Side-chain replacements in an antibody Fv against a heavy-metal-associated domain

The target was a heavy-metal-associated domain-containing protein from Eubacteriales: MQKKFKIEVDCANCAAKIETAIKALPGVKNASVSFMAQKLLLEADDDKFDAVLKDAVKTAKKVEPDFEIEL

The starting Fv was: VH: QVQLVQSGGGLVQPGGSLRVSCAASGFTFSDYTMDWVRQAPGKGFEWVGRSRKERSNYTTEYAASVRGRFTISRHTSEDLLYLELNTVKTEDTAVYFCARLSRMESPSGNVSFALDIWGQGTMVTVSS VL: DIQMTQSPSSVSASVGDRVIITCRASQGIRTLVAWYQQKPGRAPRLLIYDASTLQSGVPSRFSGRGSGTEFTLTINSLQPEDFATYYCQQGYDFPMTFGGGTKVEIK

Here is the predicted structure of the unmutated complex.
Amino acid sequence: MQKKFKIEVDCANCAAKIETAIKALPGVKNASVSFMAQKLLLEADDDKFDAVLKDAVKTAKKVEPDFEIEL
Amino acid sequence: QVQLVQSGGGLVQPGGSLRVSCAASGFTFSDYTMDWVRQAPGKGFEWVGRSRKERSNYTTEYAASVRGRFTISRHTSEDLLYLELNTVKTEDTAVYFCARLSRMESPSGNVSFALDIWGQGTMVTVSS
Amino acid sequence: DIQMTQSPSSVSASVGDRVIITCRASQGIRTLVAWYQQKPGRAPRLLIYDASTLQSGVPSRFSGRGSGTEFTLTINSLQPEDFATYYCQQGYDFPMTFGGGTKVEIK
Repeated sequence: MQKKFKIEVDCANCAAKIETAIKALPGVKNASVSFMAQKLLLEADDDKFDAVLKDAVKTAKKVEPDFEIEL
Repeated sequence: QVQLVQSGGGLVQPGGSLRVSCAASGFTFSDYTMDWVRQAPGKGFEWVGRSRKERSNYTTEYAASVRGRFTISRHTSEDLLYLELNTVKTEDTAVYFCARLSRMESPSGNVSFALDIWGQGTMVTVSS
Repeated sequence: DIQMTQSPSSVSASVGDRVIITCRASQGIRTLVAWYQQKPGRAPRLLIYDASTLQSGVPSRFSGRGSGTEFTLTINSLQPEDFATYYCQQGYDFPMTFGGGTKVEIK
């Protein structure tokens, strides 16, 4: 399963750090965090997607506390 | 009409405190991140800090030069933004501007952020 | 912090002249540059964002270009109302930073 989410991140370097951290998580098949598009792309197995998404959001906020996402 | 109207400011002694206010009108204040930017006499601009929008729980951020001394807050029901300057130094002497940070889209679909609405500025003078 | 270096610091020009202002970043910042105009005693006005996109209400005689580390603001036919100080600003990394300004004066 692959989904895109609207996000807010207010610096391009911040987006790059978040993307690197999410790509390192267990169960993430693909991820991108685009500052220019203000979007998170996440790919994971269908049966694990919700759990991987929760981990990705938690990780993003740990890296940048001001990270926002529309779920 | 979208506008930011500032008040407060004036003369303060080193080590003292002062509050500058910024009143928003013509837009949904809670939807926008708001910045403080200062301009020392005859100088360029220095970013001071920000209050993020309601969706970001109004979290704040500060420049290293003012962190621990300045506080940004909102009176959300009155659409007011505050900057409290504490333990001020002579190098804090500047015109202080509040500004709205807006999400901008280019024709290519690229997103960037810019300060699209500015208050008129408030002079703060730190002098003995 | 990312340093933004503007040149020239001032320029004397006549109405109708073409004025070019340069801003250099201390590292690559893609196209994440805004340009502002400030008249004495006044608040700045946003002119350009994302290096080259004009803000609504800004005359077409203003143009911007650049990417990476080098950016320019051009005023193609200077008008009396264009005598002001111009600032670039990077929005790539926190904290945002501004160039030192370019004062455009009447010759």

Numbering is sequential along each chain. Binder residues carry VH or VL, and unprefixed residues are the target's. All structures and binding changes here were computed, not measured in the lab.

The site had an acidic side, where CDR-H2 met E8 and E68 on strands and D10 and D66 in loops. CDR-H3 and CDR-L1 lay against the hydrophobic loop residues F35 and M36, while CDR-L3 held A12 and N13 on a helix. Each design was built on, and compared with, the best so far, called the reference.

Design 1. All told, VH R55W was predicted to bind about as well as the starting Fv. This CDR-H2 arginine had formed a salt bridge with E68; tryptophan instead lay against K6, I7, E8 and E70, and the VH S56 hydrogen bond to E68 disappeared. Broader packing may have offset the lost polar contacts. The reference stood.

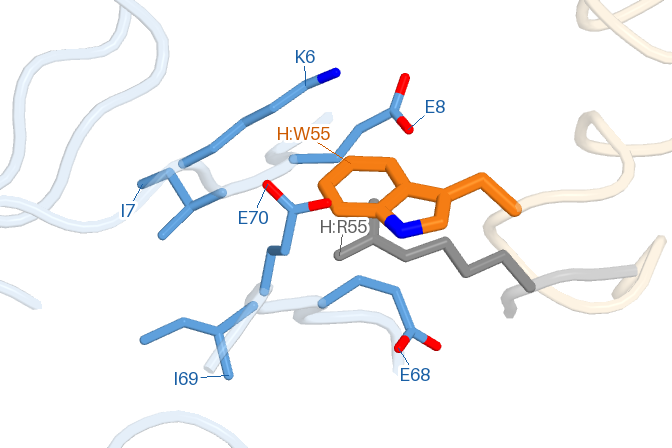
VH R55W is shown near E8, E68 and E70, with the old side chain gray, the new one orange and target residues blue. These views use one predicted model apiece and draw its polar contacts as dashes; the text goes by what most predictions agree on, which may be fewer bonds.

Design 2. One would expect VH T59R to bind more tightly than the reference. The CDR-H2 threonine had made no consistent contact, whereas arginine formed a salt bridge with D66. Its reach and charge probably helped, even though acidic VH E61 now also sat near D66. This became the reference.

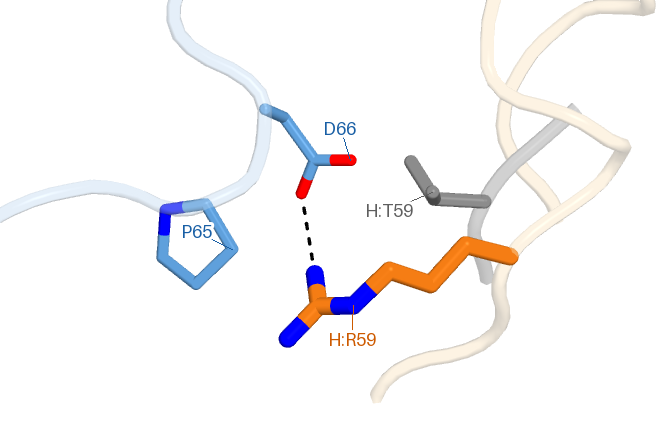
VH T59R is shown with P65 and D66.

Design 3. VH K53R + VH R59M + VL Y92F was modelled as affinity-neutral. VH R53 kept the E8 salt bridge and added E68, while VH M59 traded the D66 salt bridge for packing on P65 and D66. VL F92 preserved the backbone hydrogen bonds to A12 and N13, which need no tyrosine hydroxyl. Gains and losses may have cancelled, and nothing was kept.

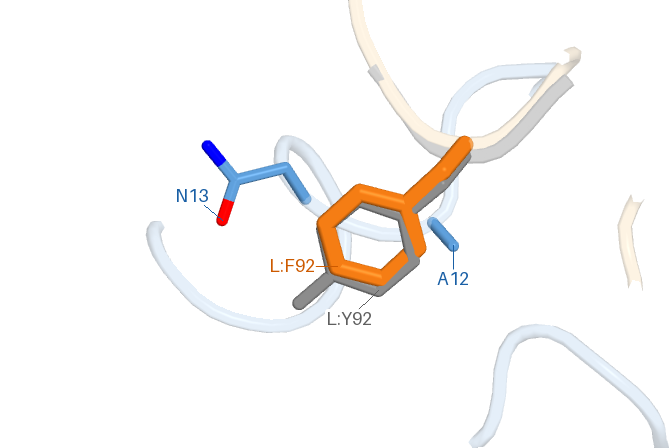
VL Y92F is shown with A12 and N13.

Design 4. Predicted binding by VH R59W + VH V111K + VL L32I fell far behind the reference. The original residues had bridged to D66, gripped M36 and Q38, and covered F35 and M36, respectively. No reliable pose emerged, so contacts could not explain the loss, although lysine seemed ill suited to a largely hydrophobic patch. The set was dropped.

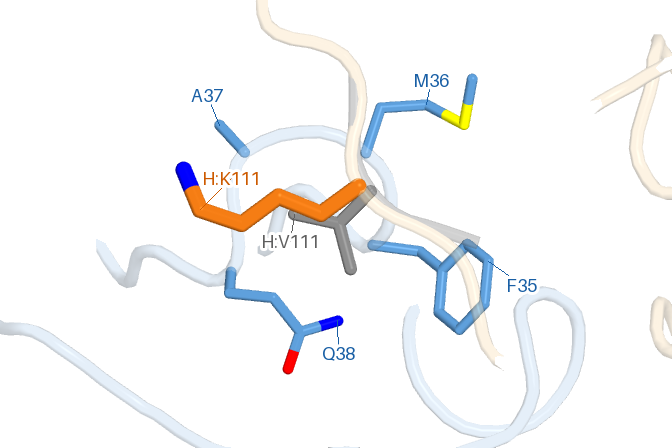
VH V111K is shown with F35, M36, A37 and Q38.

Design 5. Overall, VH N110L was predicted to bind much like the reference. At this CDR-H3 position leucine rested on M36 as asparagine had, while VL L32 lost its M36 contact. Extra hydrophobicity apparently bought nothing, and asparagine stayed.

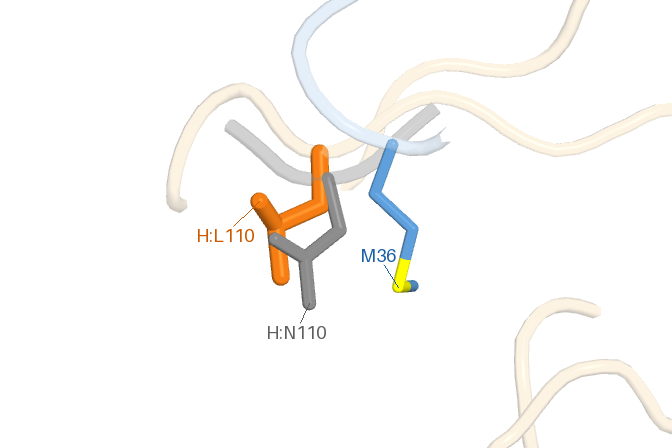
VH N110L is shown with M36.

Design 6. VL F94R would be expected to bind more tightly than the reference. The CDR-L3 phenylalanine had only grazed C11. Arginine packed against it and formed salt bridges with D10 and E64, although VL L32 slipped off M36. A long cationic side chain evidently suited these carboxylates better than a ring, and it was carried forward.

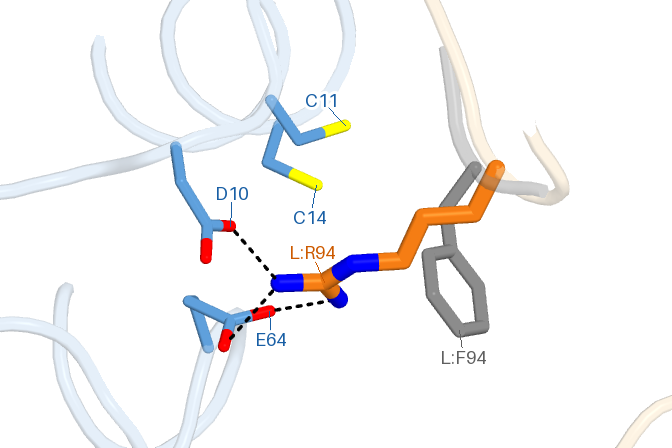
VL F94R is shown with D10, C11, C14 and E64.

Design 7. In the modelled complex, VH S56H + VH R103K + VH F113K enhanced affinity. In CDR-H3, VH F113 had packed on V9, D10 and F35; lysine kept F35 and engaged D10 through both a salt bridge and a backbone hydrogen bond. VH H56 packed on D66 and E68, where serine had scarcely reached D66, and position VH 103 still only brushed Q38. Like charges came close, VH E61 to D10 and VL R94 to K17, but the new contacts presumably outweighed them. All were kept, with no single replacement earning the credit.

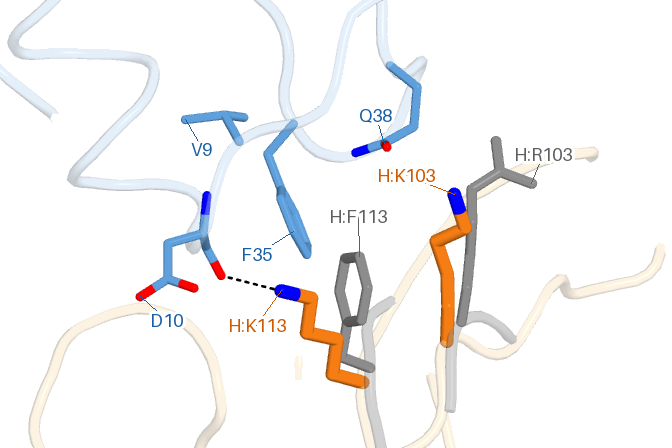
VH F113K and VH R103K are shown with V9, D10, F35 and Q38.

Design 8. Computed binding by VL R30K + VL T31S + VL G91S surpassed that of the reference. In CDR-L1, VL K30 packed on M36 as arginine had, and VL S31, like threonine, hardly met it. VL S91 added a faint touch on C11. These small differences did not explain the gain, but the set became the reference.

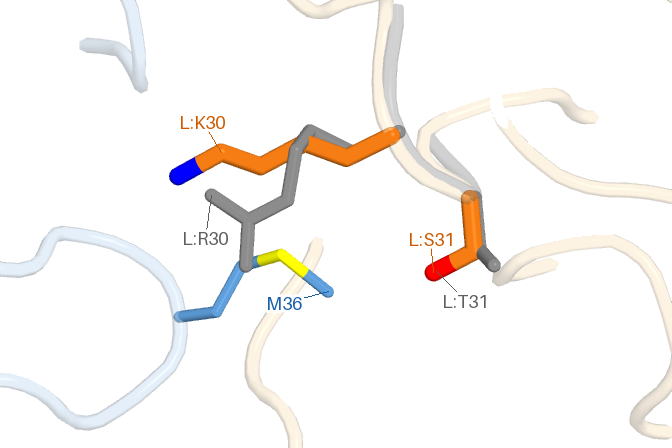
VL R30K and VL T31S are shown with M36.

Design 9. Taken together, VH R55S + VH K103R + VH V111I was predicted to bind far more weakly. VH S55 reduced the E68 salt bridge to a hydrogen bond, VH R103 gained hydrogen bonds to I7 and Q38, and VH I111 lost valine's packing on F35 and M36. VH K113 gained E8 but left F35 and the D10 backbone, and VL Y92 lost its hydrogen bond to N13. The new contacts seemingly could not repay these losses, so the reference stood.

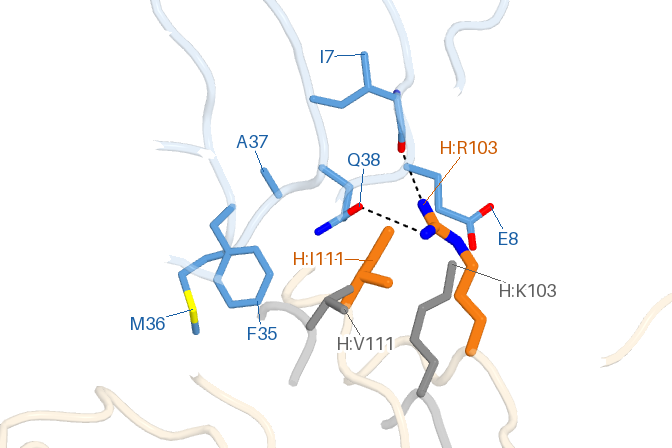
VH V111I and VH K103R are shown with I7, F35, M36 and Q38.

Design 10. One would expect VL S31I to bind much less tightly than the reference. Isoleucine packed on M36, which serine had only skimmed, but VH V111 lost its packing there and VH K113 let go of F35 and the D10 backbone. Added bulk probably disturbed the seating of CDR-H3. Serine stayed.

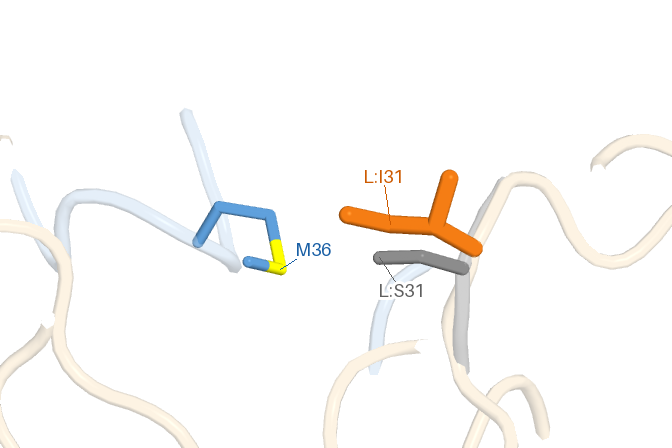
VL S31I is shown with M36.

Design 11. VH N110D was affinity-neutral by prediction. Aspartate packed on M36 just as asparagine had. With leucine also tolerated, this contact seemed largely indifferent to polarity or charge. The reference was unchanged.

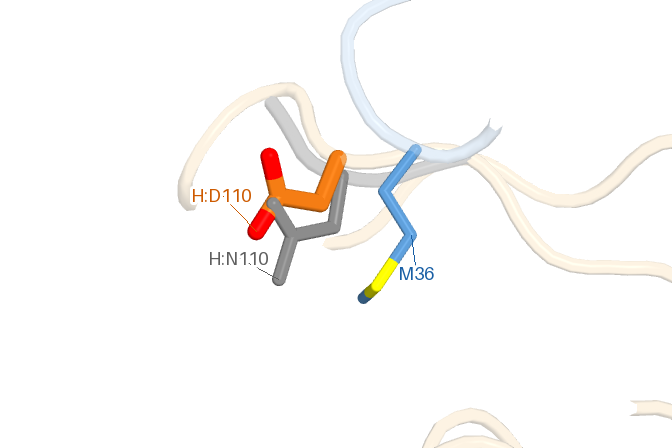
VH N110D is shown with M36.

Design 12. Modelled binding by VL S31Y trailed the reference by a wide margin. Serine had sat lightly beside M36, and with tyrosine the complex could not be placed with confidence. No contacts could be read, but crowding would fit the isoleucine result too. Tyrosine was discarded.

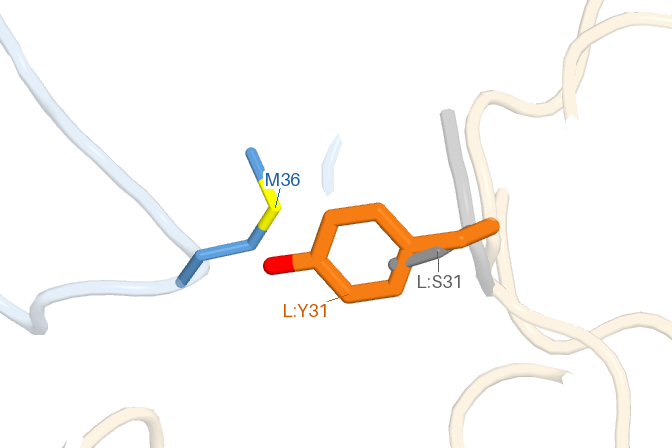
VL S31Y is shown with M36.

Design 13. On balance, VH V111A was predicted to bind no differently. Alanine gave up F35 but kept the packing on M36 and Q38 and the backbone hydrogen bond to M36. A small side chain appeared sufficient, though valine was retained.

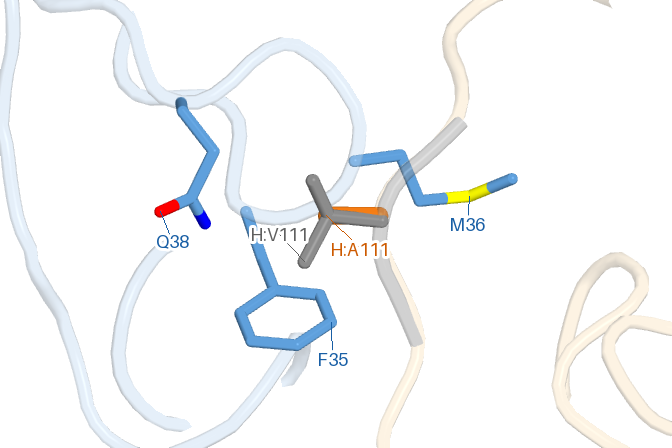
VH V111A is shown with F35, M36 and Q38.

Design 14. VH H56R + VH K113N + VL Y92S would be expected to bind far less tightly. VH R56 exchanged histidine's D66 hydrogen bond for salt bridges with E8 and E68. VH N113 held the D10 backbone but lost the salt bridge and F35 packing, while VL S92 kept its backbone bonds without packing on A12 and N13. Extra charge pairs in CDR-H2 apparently did not compensate, and the set was dropped.

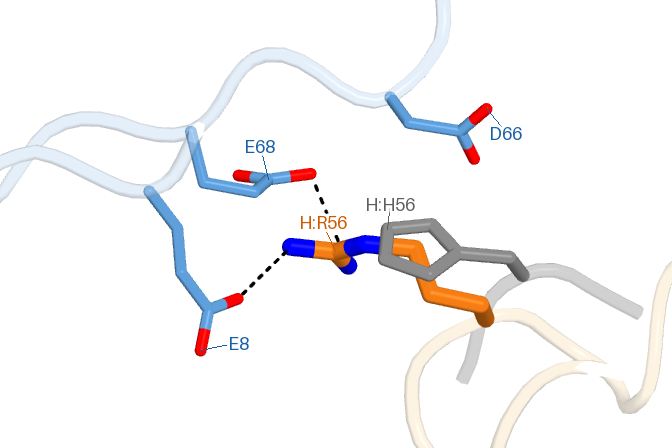
VH H56R is shown with E8, D66 and E68.

Design 15. In the computed complex, VH R52W + VH R55W + VH R59F sharply reduced affinity. Salt bridges to D10, D66 and E68 gave way to tryptophan packing, VH F59 found no stable partner, and VH K113 lost its backbone hydrogen bond to D10. VH R55W alone had been tolerated earlier, so stripping several charges from this acidic face, or losing VH R52 in particular, was a likelier cause. The arginines stayed.

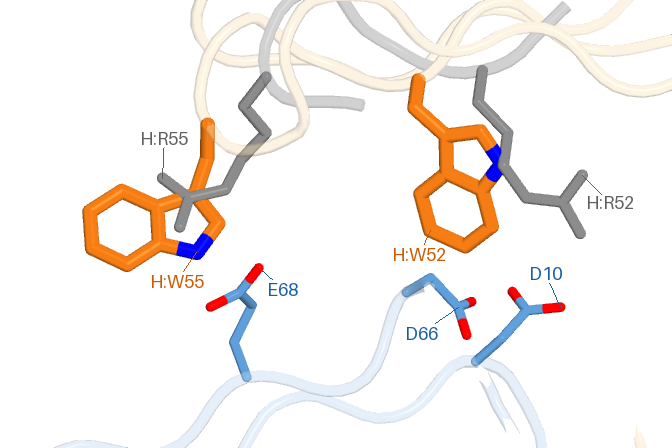
VH R52W and VH R55W are shown with D10, D66 and E68.

Design 16. Predicted binding by VL R94Y lagged far behind the reference. Tyrosine hydrogen-bonded to D10, packed on D10 and C14, and removed the like-charge approach to K17, but forfeited the salt bridges with D10 and E64. As in design 6, charge seemed worth more here than an aromatic ring. Arginine stayed.

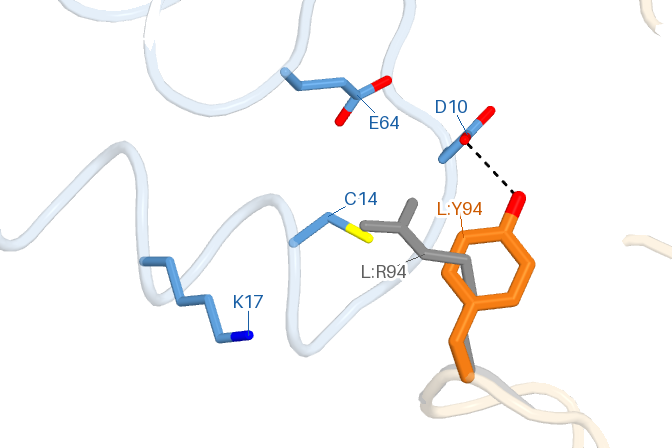
VL R94Y is shown with D10, C14, K17 and E64.

Design 17. All told, VH S112W + VL S31V + VL R94K was predicted to bind much more weakly. VL K94 preserved arginine's salt bridges and packed on C11 and C14, while VH W112 lost serine's slight touch on F35. VL V31 pressed on M36, and VH V111 and VH K113 lost the same contacts as in design 10. That echo suggested VL S31V was involved, without isolating it. The set was dropped.

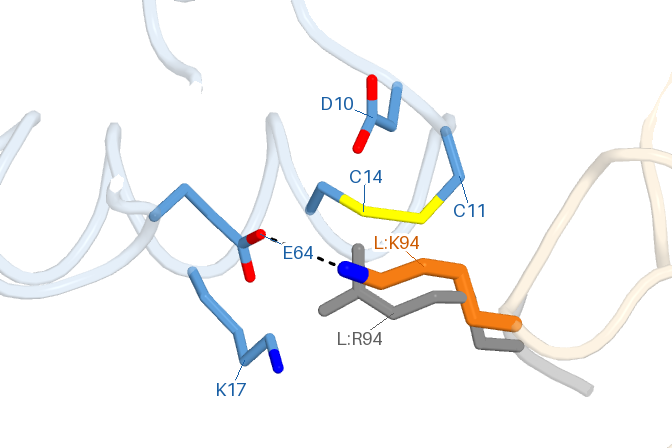
VL R94K is shown with D10, C11, C14, K17 and E64.

The best overall was design 8, with a confidently modelled interface and far stronger predicted binding than the start. It carried VH S56H + VH T59R + VH R103K + VH F113K + VL R30K + VL T31S + VL G91S + VL F94R.

Its sequence was: VH: QVQLVQSGGGLVQPGGSLRVSCAASGFTFSDYTMDWVRQAPGKGFEWVGRSRKERHNYRTEYAASVRGRFTISRHTSEDLLYLELNTVKTEDTAVYFCARLSKMESPSGNVSKALDIWGQGTMVTVSS VL: DIQMTQSPSSVSASVGDRVIITCRASQGIKSLVAWYQQKPGRAPRLLIYDASTLQSGVPSRFSGRGSGTEFTLTINSLQPEDFATYYCQQSYDRPMTFGGGTKVEIK

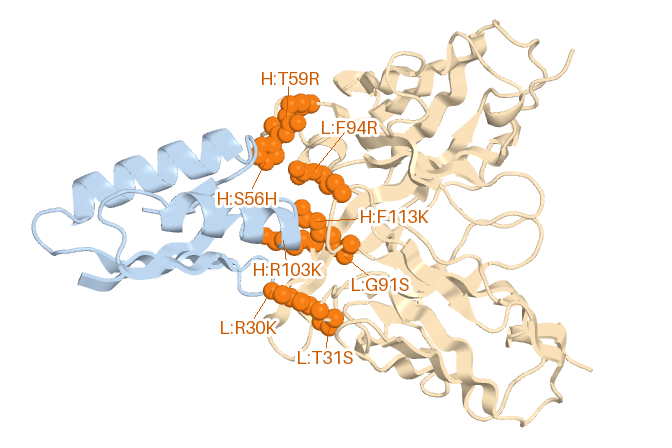
The whole final complex is shown with the target pale blue, the binder pale orange and side chains that differ from the start as orange spheres.

The predictions favored long, positively charged side chains facing the acidic residues. Single replacements supported arginine at VL 94, against D10 and E64, and at VH 59, against D66. VH R52, VH K53 and VH R55 completed that surface, with VH H56 beside D66 and E68. VH K113 linked D10 to F35, and its contacts were eroded in several designs with much weaker predicted binding.

Around F35 and M36, the models favored modest packing: valine or alanine at VH 111 with its backbone bond to M36, leucine at VL 32 and a small residue at VL 31, while VH 110 was permissive. An aromatic residue at VL 92 and aspartate at VL 93 held the helix at A12 and N13. The predictions argued against bulk at VL 31, a ring at VL 94, and trading several CDR-H2 arginines for aromatics at once.